Biochemist: The target is a core-binding (CB) domain-containing protein from Acetobacter.

Target sequence: MAKAVWKKVVPGIYLRGEMQYQVKIARKGRTVVETFDSLAEAQRFRLKTITEIDGGVYVDPFREKETTLLDLLLRYEEEVTPTKKGARQETSVLRMWREQEWSSLPIASISPSHVIEWRNEKVKAGKAPTTVSNAMNTLSAVFS

Starting minibinder: DFEEILKKEYEILEKLFKKSEELIKKFAKRPGSTEKEVEKALMKLFKKYFKKHGFLPADDFYFILYLSLFRIRLKFAQ

Folding the sequences together gives this model.
């Protein structure tokens, strides 16, 4: 069986035959391999995927459906928040977390970078330290 | 400088998180491992990091800890 030869045509994109362009991405512990019929499609996919990985919103299509952060937030609001003093304030914080782009990720795909980057953005924006700490403590309680 | 300090703190916390994931994976592959054994090993790892890096934000430590404990419950509650 003759082994196909991939030739690098631009960074991260390889050609085999006339129309088989393979994108290979190894970034932030993820490996993504996809094949396209044109260089333009391959380059567009590569850029989009790198942006998604760097932004923390990339979802591996081979991963089984798992519990998401959004699922946990909604459950916590239904089951726990009504029993607490300050439920209105906590609901407001939980809504803020539900609105984060990464809340739809499976729990296994949540990383410290999501929360630490959020915290640093709020500090740079001049939010009170107690406001930031209370929001983080509420999120941590969702996991407890 | 402020950004450099934050980068250093981030790297330590990411390393702790990666070690936590490796620990969980190691125990999950071992026949007969229990949720309590994994949690105990995780707490030992976190105590070590907190003792060495006690200058780090406590909220970040607690977030990573609770996330890791939740992942253990998911792995073992099949």
């Amino acid at each position: 069986m003759a082994k196909a030869v991939w030739k690098k045509v631009v960074p991260g994109i390889y050609l085999r035959g006339e129309m088989q362009y393979q994108v290979k991405i190894a970034r932030k512990g993820r490996t993504v391999v996809e094949t396209f019929d044109s260089l333009a499609e391959a380059q567009r996919f590569r850029l989009k995927t790198i942006t998604e990985i760097d932004g923390g919103v990339y979802v591996d299509p081979f991963r089984e459906k798992e519990t998401t952060l959004l699922d946990l937030l909604l459950r916590y609001e239904e089951e726990v928040t009504p029993t607490k003093k300050g439920a209105r304030q906590e609901t407001s914080v939980l809504r803020m977390w539900r609105e984060q782009e990464w809340s739809s990720l499976p729990i296994a795909s949540i990383s410290p970078s999501h929360v630490i980057e959020w915290r640093n953005e709020k500090v740079k924006a001049g939010k009170a330290p107690t406001t930031v700490s209370n929001a983080m403590n509420t999120l941590s309680a969702v996991f407890s | 400088d402020f950004e450099e300090i934050l980068k250093k703190e981030y790297e330590i916390l990411e390393k702790l998180f990666k070690k936590s994931e490796e620990l969980i994976k190691k125990f999950a592959k071992r026949p007969g491992s229990t949720e309590k054994e994994v949690e105990k090993a995780l707490m030992k790892l976190f105590k070590k990091y907190f003792k060495k890096h006690g200058f780090l934000p406590a909220d970040d430590f607690y977030f990573i800890l609770y996330l890791s404990l939740f992942r253990i419950r998911l792995k073992f509650a099949q």

Structural biologist: Every structure and change in binding described here is computed, not measured.

Biochemist: The first round pairs D60K with L67A, both in the binder's third helix. What happens?

Structural biologist: The pair is predicted to be severely damaging. Asp60 formed a salt bridge with the target's Arg119, and Leu67 lay against its Ile110 and Phe143; the variant cannot be placed reliably. Charge repulsion and lost hydrophobic contact are both plausible causes. We keep the starting design.

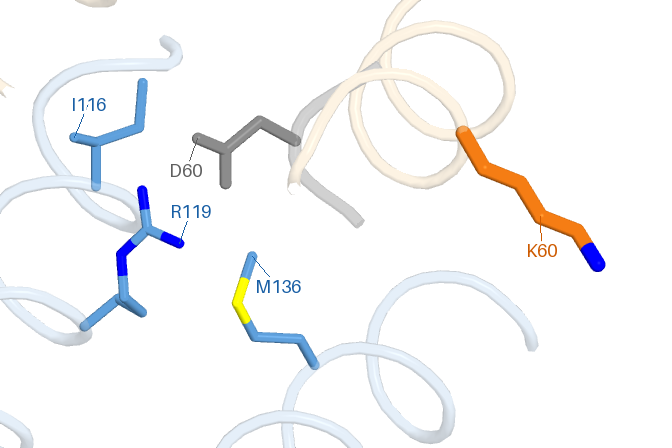
D60K laid onto the earlier pose near Ile116, Arg119 and Met136, with the old side chain gray, the new one orange and target residues blue. These views use one predicted model apiece and draw its polar contacts as dashes; the text counts only contacts that most of the models share.

Biochemist: What about L6N, in the loop before the first helix?

Structural biologist: Predicted binding is stronger, making this the current lead. Leu6 only grazed the target's Asn120, and Asn6 has no stable contact. However, the binder repositions and its Phe2 meets the target's Arg119, Val123 and Pro129, so the benefit may be indirect.

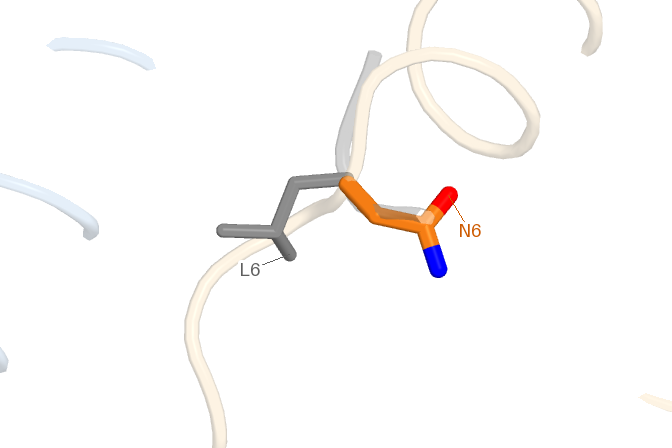
L6N, with the old binder laid onto the new pose.

Biochemist: Next is Y66L, in the third helix.

Structural biologist: It is predicted to destabilize the complex greatly, and is dropped. Tyr66 rested against the target's Ser140; leucine loses that contact and the binder shifts. A short, wholly nonpolar side chain may suit this polar spot poorly.

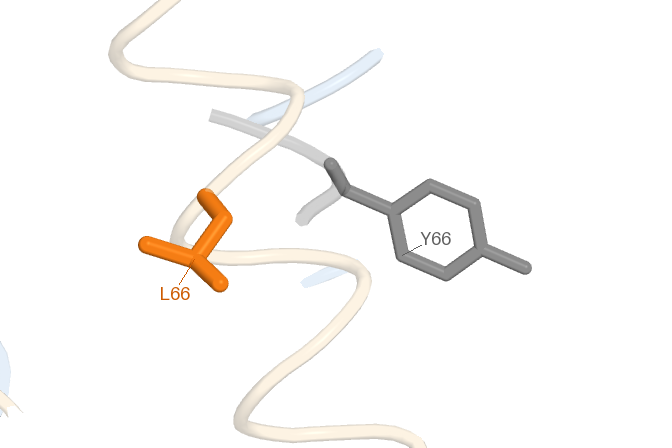
Y66L, with the old binder overlaid on the new pose.

Biochemist: And F17I, in the first helix?

Structural biologist: The predicted effect is strongly negative, so Phe17 stays. Its ring covered the target's Ser111 and Pro112, whereas the variant finds no dependable binding position. Aromatic rings stack well on proline, which branched isoleucine probably cannot imitate.

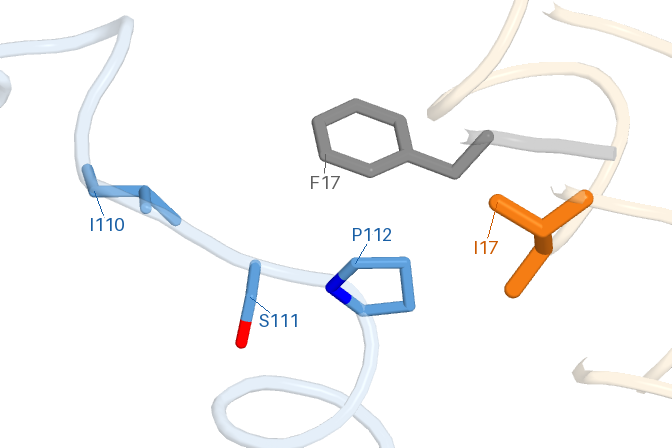
F17I beside the target's Ile110, Ser111 and Pro112.

Biochemist: How does L74F fare, toward the end of the third helix?

Structural biologist: Predicted binding is much weaker, and we keep Leu74. It touched the target's Ile107, while phenylalanine makes no lasting contact and the binder sits differently. The ring may be too bulky here.

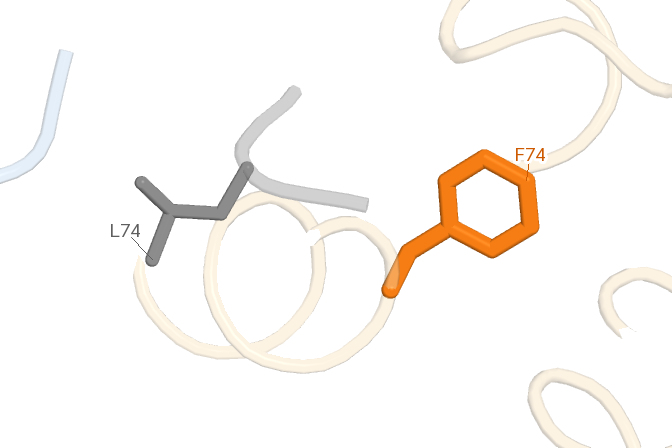
L74F, with the old binder placed on the new pose.

Biochemist: What does F70Y do, one helical turn earlier?

Structural biologist: It is predicted to be tolerated, without displacing the current lead. Both rings nestle against the target's Leu72, Ile107 and Phe143, and the added hydroxyl brings no evident benefit.

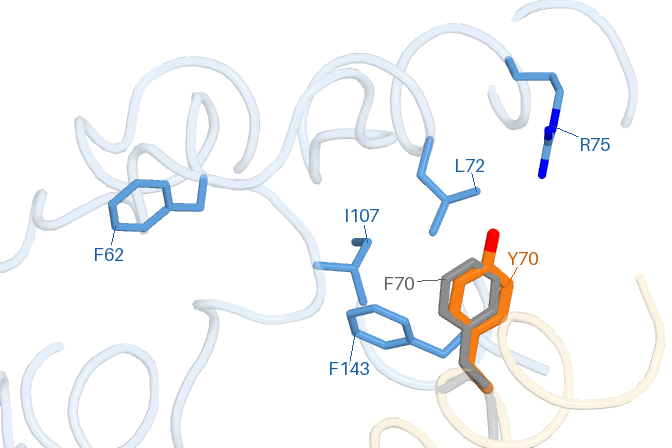
F70Y among the target's Phe62, Leu72, Arg75, Ile107 and Phe143.

Biochemist: Now D59V with Y66Q, both in the third helix.

Structural biologist: Together they are predicted to be advantageous, and both enter the current lead. Asp59 hydrogen-bonded to the target's Ser133 and touched its Met136; valine keeps only the methionine contact, a reasonable hydrophobic match. Gln66 reaches the target's Ser144 as well as Ser140, and the shifted binder brings its Tyr62 against Ser140. Polar glutamine may suit these serines, but neither edit can be credited separately.

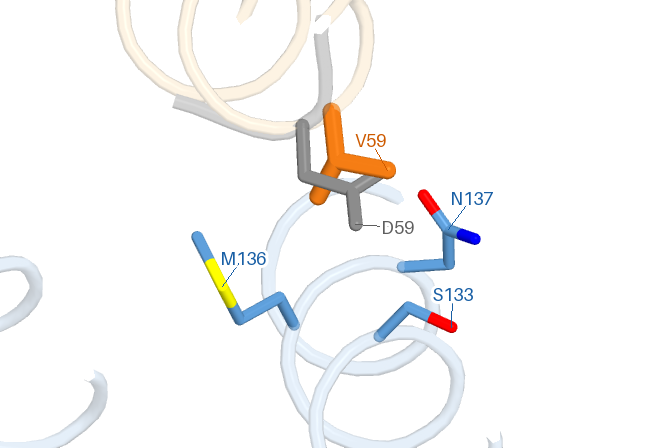
D59V near the target's Ser133, Met136 and Asn137.

Biochemist: What follows from L67F?

Structural biologist: It is predicted to be very damaging, so Leu67 remains. The ring retains the target's Ile110 and Phe143 and adds Ile107, but the binder's Gln66 loses Ser144, and its Arg71 loses both contact and a backbone hydrogen bond with Ala108. The extra bulk seems to pry its neighbors away.

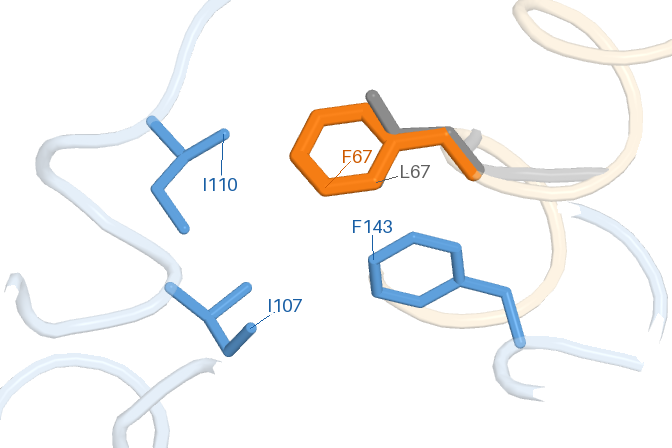
L67F by the target's Ile107, Ile110 and Phe143, with the old binder laid onto the new pose.

Biochemist: Back in the opening loop, what about I5K?

Structural biologist: Predicted binding becomes far weaker, and the edit is discarded. Ile5 leaned on the target's Ile116 and Arg119, with its backbone hydrogen-bonded to Asn120. Lysine holds none of these, and the binder's Phe2 loses Arg119, Val123 and Pro129. A hydrophobic anchor has probably given way to a charge that Arg119 repels.

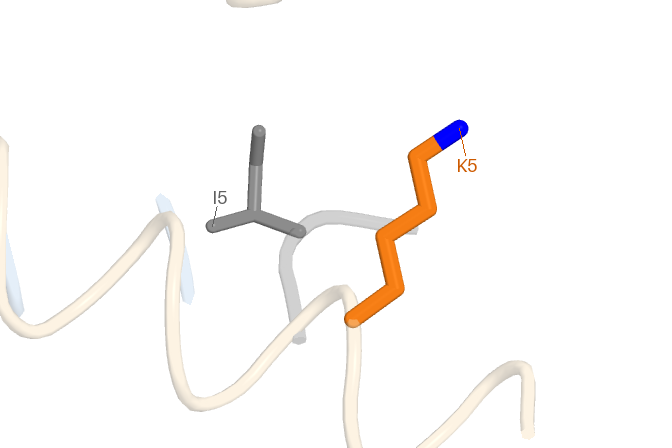
I5K, with the old binder superimposed on the new pose.

Biochemist: The next round is D60L.

Structural biologist: This is predicted to stabilize the complex and becomes the current lead. Leucine gives up the salt bridge but still touches the target's Arg119, adding Ile116 and Met136. Covering those hydrophobic side chains apparently outweighs the charge pair. As the binder shifts, its Phe2 trades Ser133 for Ala128, its Pro57 meets Arg119 while its Ile5 leaves it, and its Glu14 hydrogen-bonds to the backbone of Ser113.

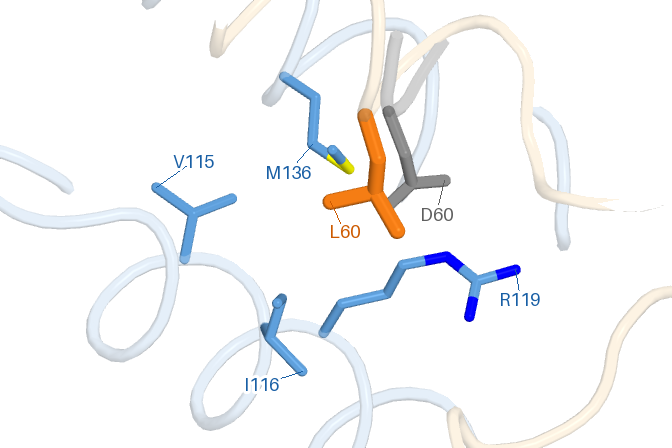
D60L among the target's Val115, Ile116, Arg119 and Met136.

Biochemist: And V38A, in the second helix?

Structural biologist: The predicted effect is large and negative, so we retain Val38. Neither residue steadily touches the target, so direct contacts don't explain it; valine may support the binder's fold. The binder moves and its Phe2 leaves the target's Ala128, Pro129 and Val132, despite new polar links to Arg119 and Ser144.

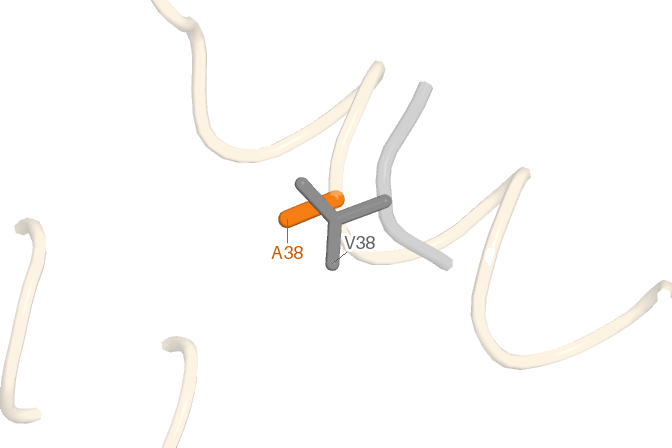
Close-up of V38A in the binder.

Biochemist: What does F70Y do in this background?

Structural biologist: Predicted binding is essentially unchanged, and Phe70 stays. Either ring fits against the target's Leu72, Ile107 and Phe143.

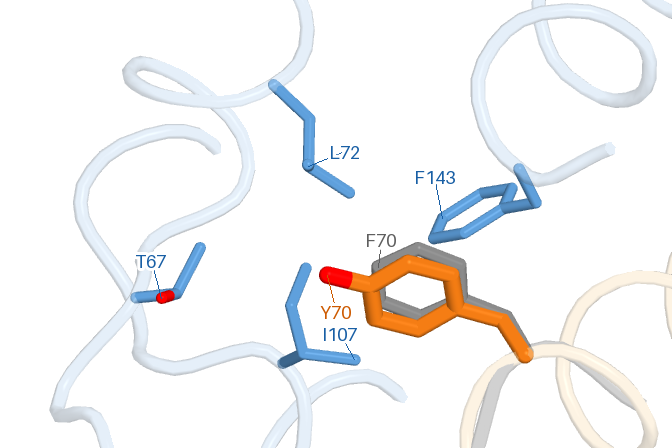
F70Y near the target's Thr67, Leu72, Ile107 and Phe143, with the old binder laid onto the new pose.

Biochemist: Then Y10T, in the first helix?

Structural biologist: It is predicted to destabilize the complex substantially and is set aside. Tyrosine spanned the target's Ser113 and Ile116; threonine, presumably too short, reaches only Ile116. The binder shifts, its Asn6 hydrogen-bonding to Arg119 but its Phe2 losing Ala128, Pro129 and Val132.

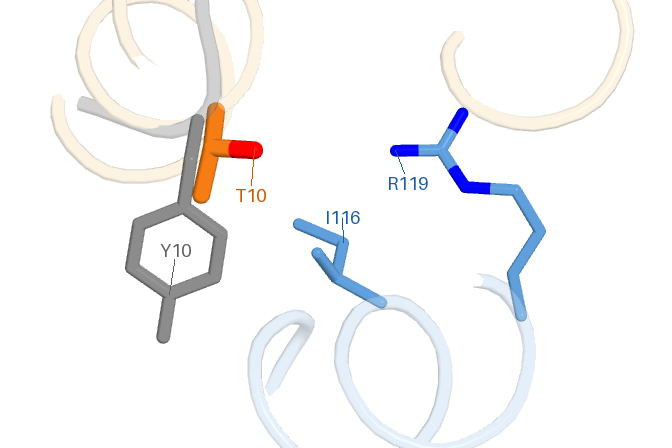
Y10T near the target's Ile116 and Arg119, with the old binder overlaid on the new pose.

Biochemist: Suppose F70Y comes with R71I.

Structural biologist: The combination is predicted to be neutral, and the current lead stands. Tyr70 preserves the ring's contacts. Arg71 hydrogen-bonded to the target's backbone at Ile107, Ala108 and Ile110, while isoleucine makes no consistent contact. Since F70Y alone changes little, those bonds seem dispensable, perhaps because water can satisfy the same groups.

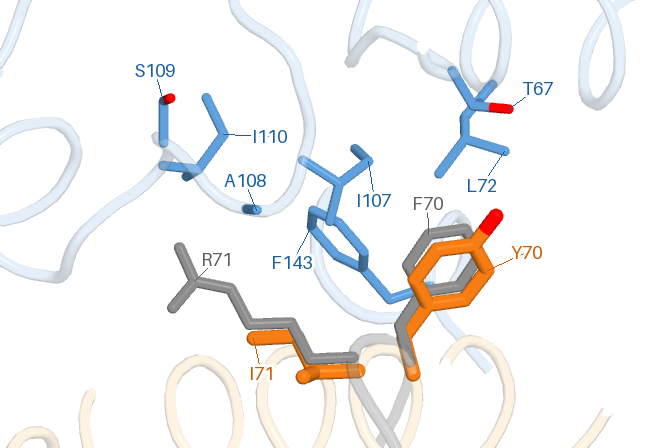
F70Y and R71I by the target's Thr67, Leu72, Ile107, Ala108, Ser109, Ile110 and Phe143.

Biochemist: What about N6L with L67F?

Structural biologist: Predicted binding is far weaker, and neither is kept. Unlike asparagine, Leu6 touches the target's Asn120 and Lys124, while Phe67 adds Pro112 to the Ile110 and Phe143 contacts. The binder's Glu3 and Glu9 gain salt bridges, but its Phe2 loses Ala128, Pro129 and Val132. Both residues fared poorly in earlier comparisons, so either could contribute.

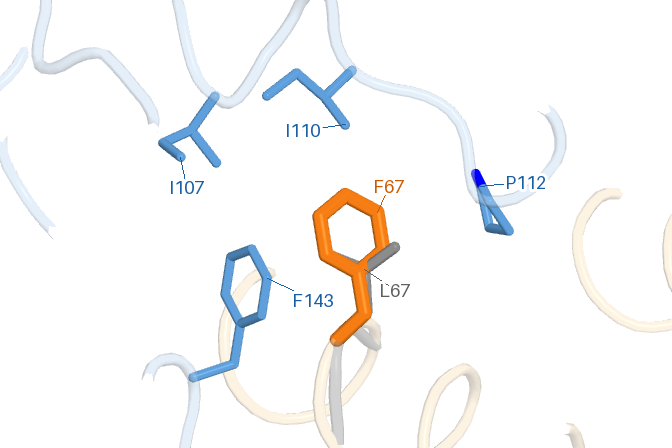
L67F by the target's Ile107, Ile110, Pro112 and Phe143, with the old binder placed on the new pose.

Biochemist: And N6L with Y62K, in the third helix?

Structural biologist: These are predicted to be highly damaging and are not carried forward. Leu6 merely brushes the target's Arg119 and Asn120, and Lys62 touches Ser140 as tyrosine did. The binder gains polar links to Arg119 and Ser144, yet its Phe2 leaves Val123, Ala128 and Pro129. That loss may matter most, though we cannot assign it to either edit.

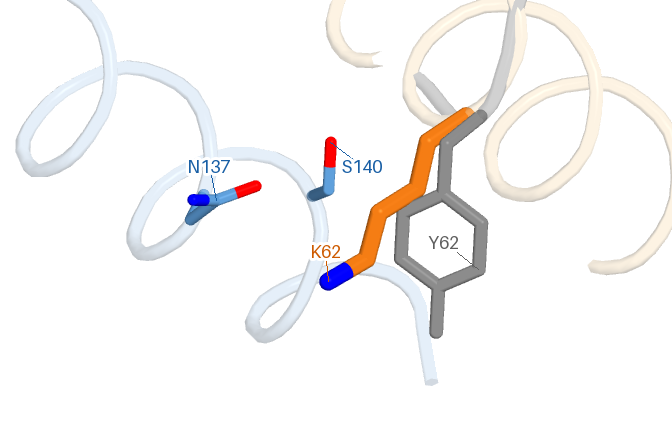
Y62K near the target's Asn137 and Ser140, with the old binder laid onto the new pose.

Biochemist: How about P57D, in the loop before the third helix, with L67F?

Structural biologist: The predicted effect is sharply negative, so the current lead is unchanged. Asp57 forms a salt bridge with the target's Arg119, which proline simply touched, and Phe67 again adds Pro112. The binder shifts and its Glu9 also pairs with Arg119, but its Phe2 loses Ala128, Pro129 and Val132. L67F alone was unfavorable earlier, so the aspartate's own effect is uncertain.

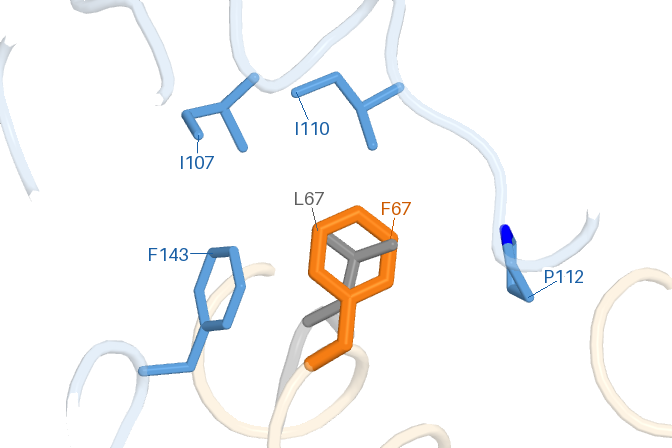
L67F beside the target's Ile107, Ile110, Pro112 and Phe143.

Biochemist: Which design comes out best overall?

Structural biologist: The one carrying L6N, D59V, D60L and Y66Q. Its interface is modelled with confidence, and predicted binding is far stronger than at the start.

Final sequence: DFEEINKKEYEILEKLFKKSEELIKKFAKRPGSTEKEVEKALMKLFKKYFKKHGFLPAVLFYFILQLSLFRIRLKFAQ

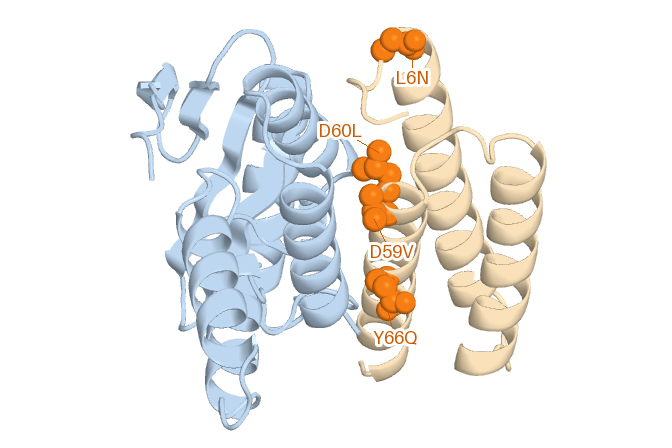
The final complex, with the target pale blue, the binder pale orange and side chains that differ from the start as orange spheres.

Biochemist: So what does this target want from a binder?

Structural biologist: The predictions favor hydrophobic side chains of well-matched size. In the binder's third helix, that means Leu60 against the target's Ile116, Arg119 and Met136, leucines at 67 and 74, and phenylalanine or tyrosine at 70. The unedited Phe63 also meets the target's Val115, Leu139 and Phe143. Val59 and polar Gln66 are favored as a pair, while Arg71 appears replaceable.

In the first helix, they favor rings at 10 and 17, covering the target's Ile116 and Pro112. The opening loop does best with hydrophobic Ile5, asparagine rather than leucine at 6, and Phe2 seated against the target's Val123, Ala128, Pro129 and Val132.

They argue against bulky rings at binder positions 67 and 74, lysine at 5, leucine at 66, and shrinking Tyr10, Phe17 or even Val38, away from the interface. Designs that gain salt bridges to the target's Arg119 while unseating Phe2 are consistently predicted to bind more weakly.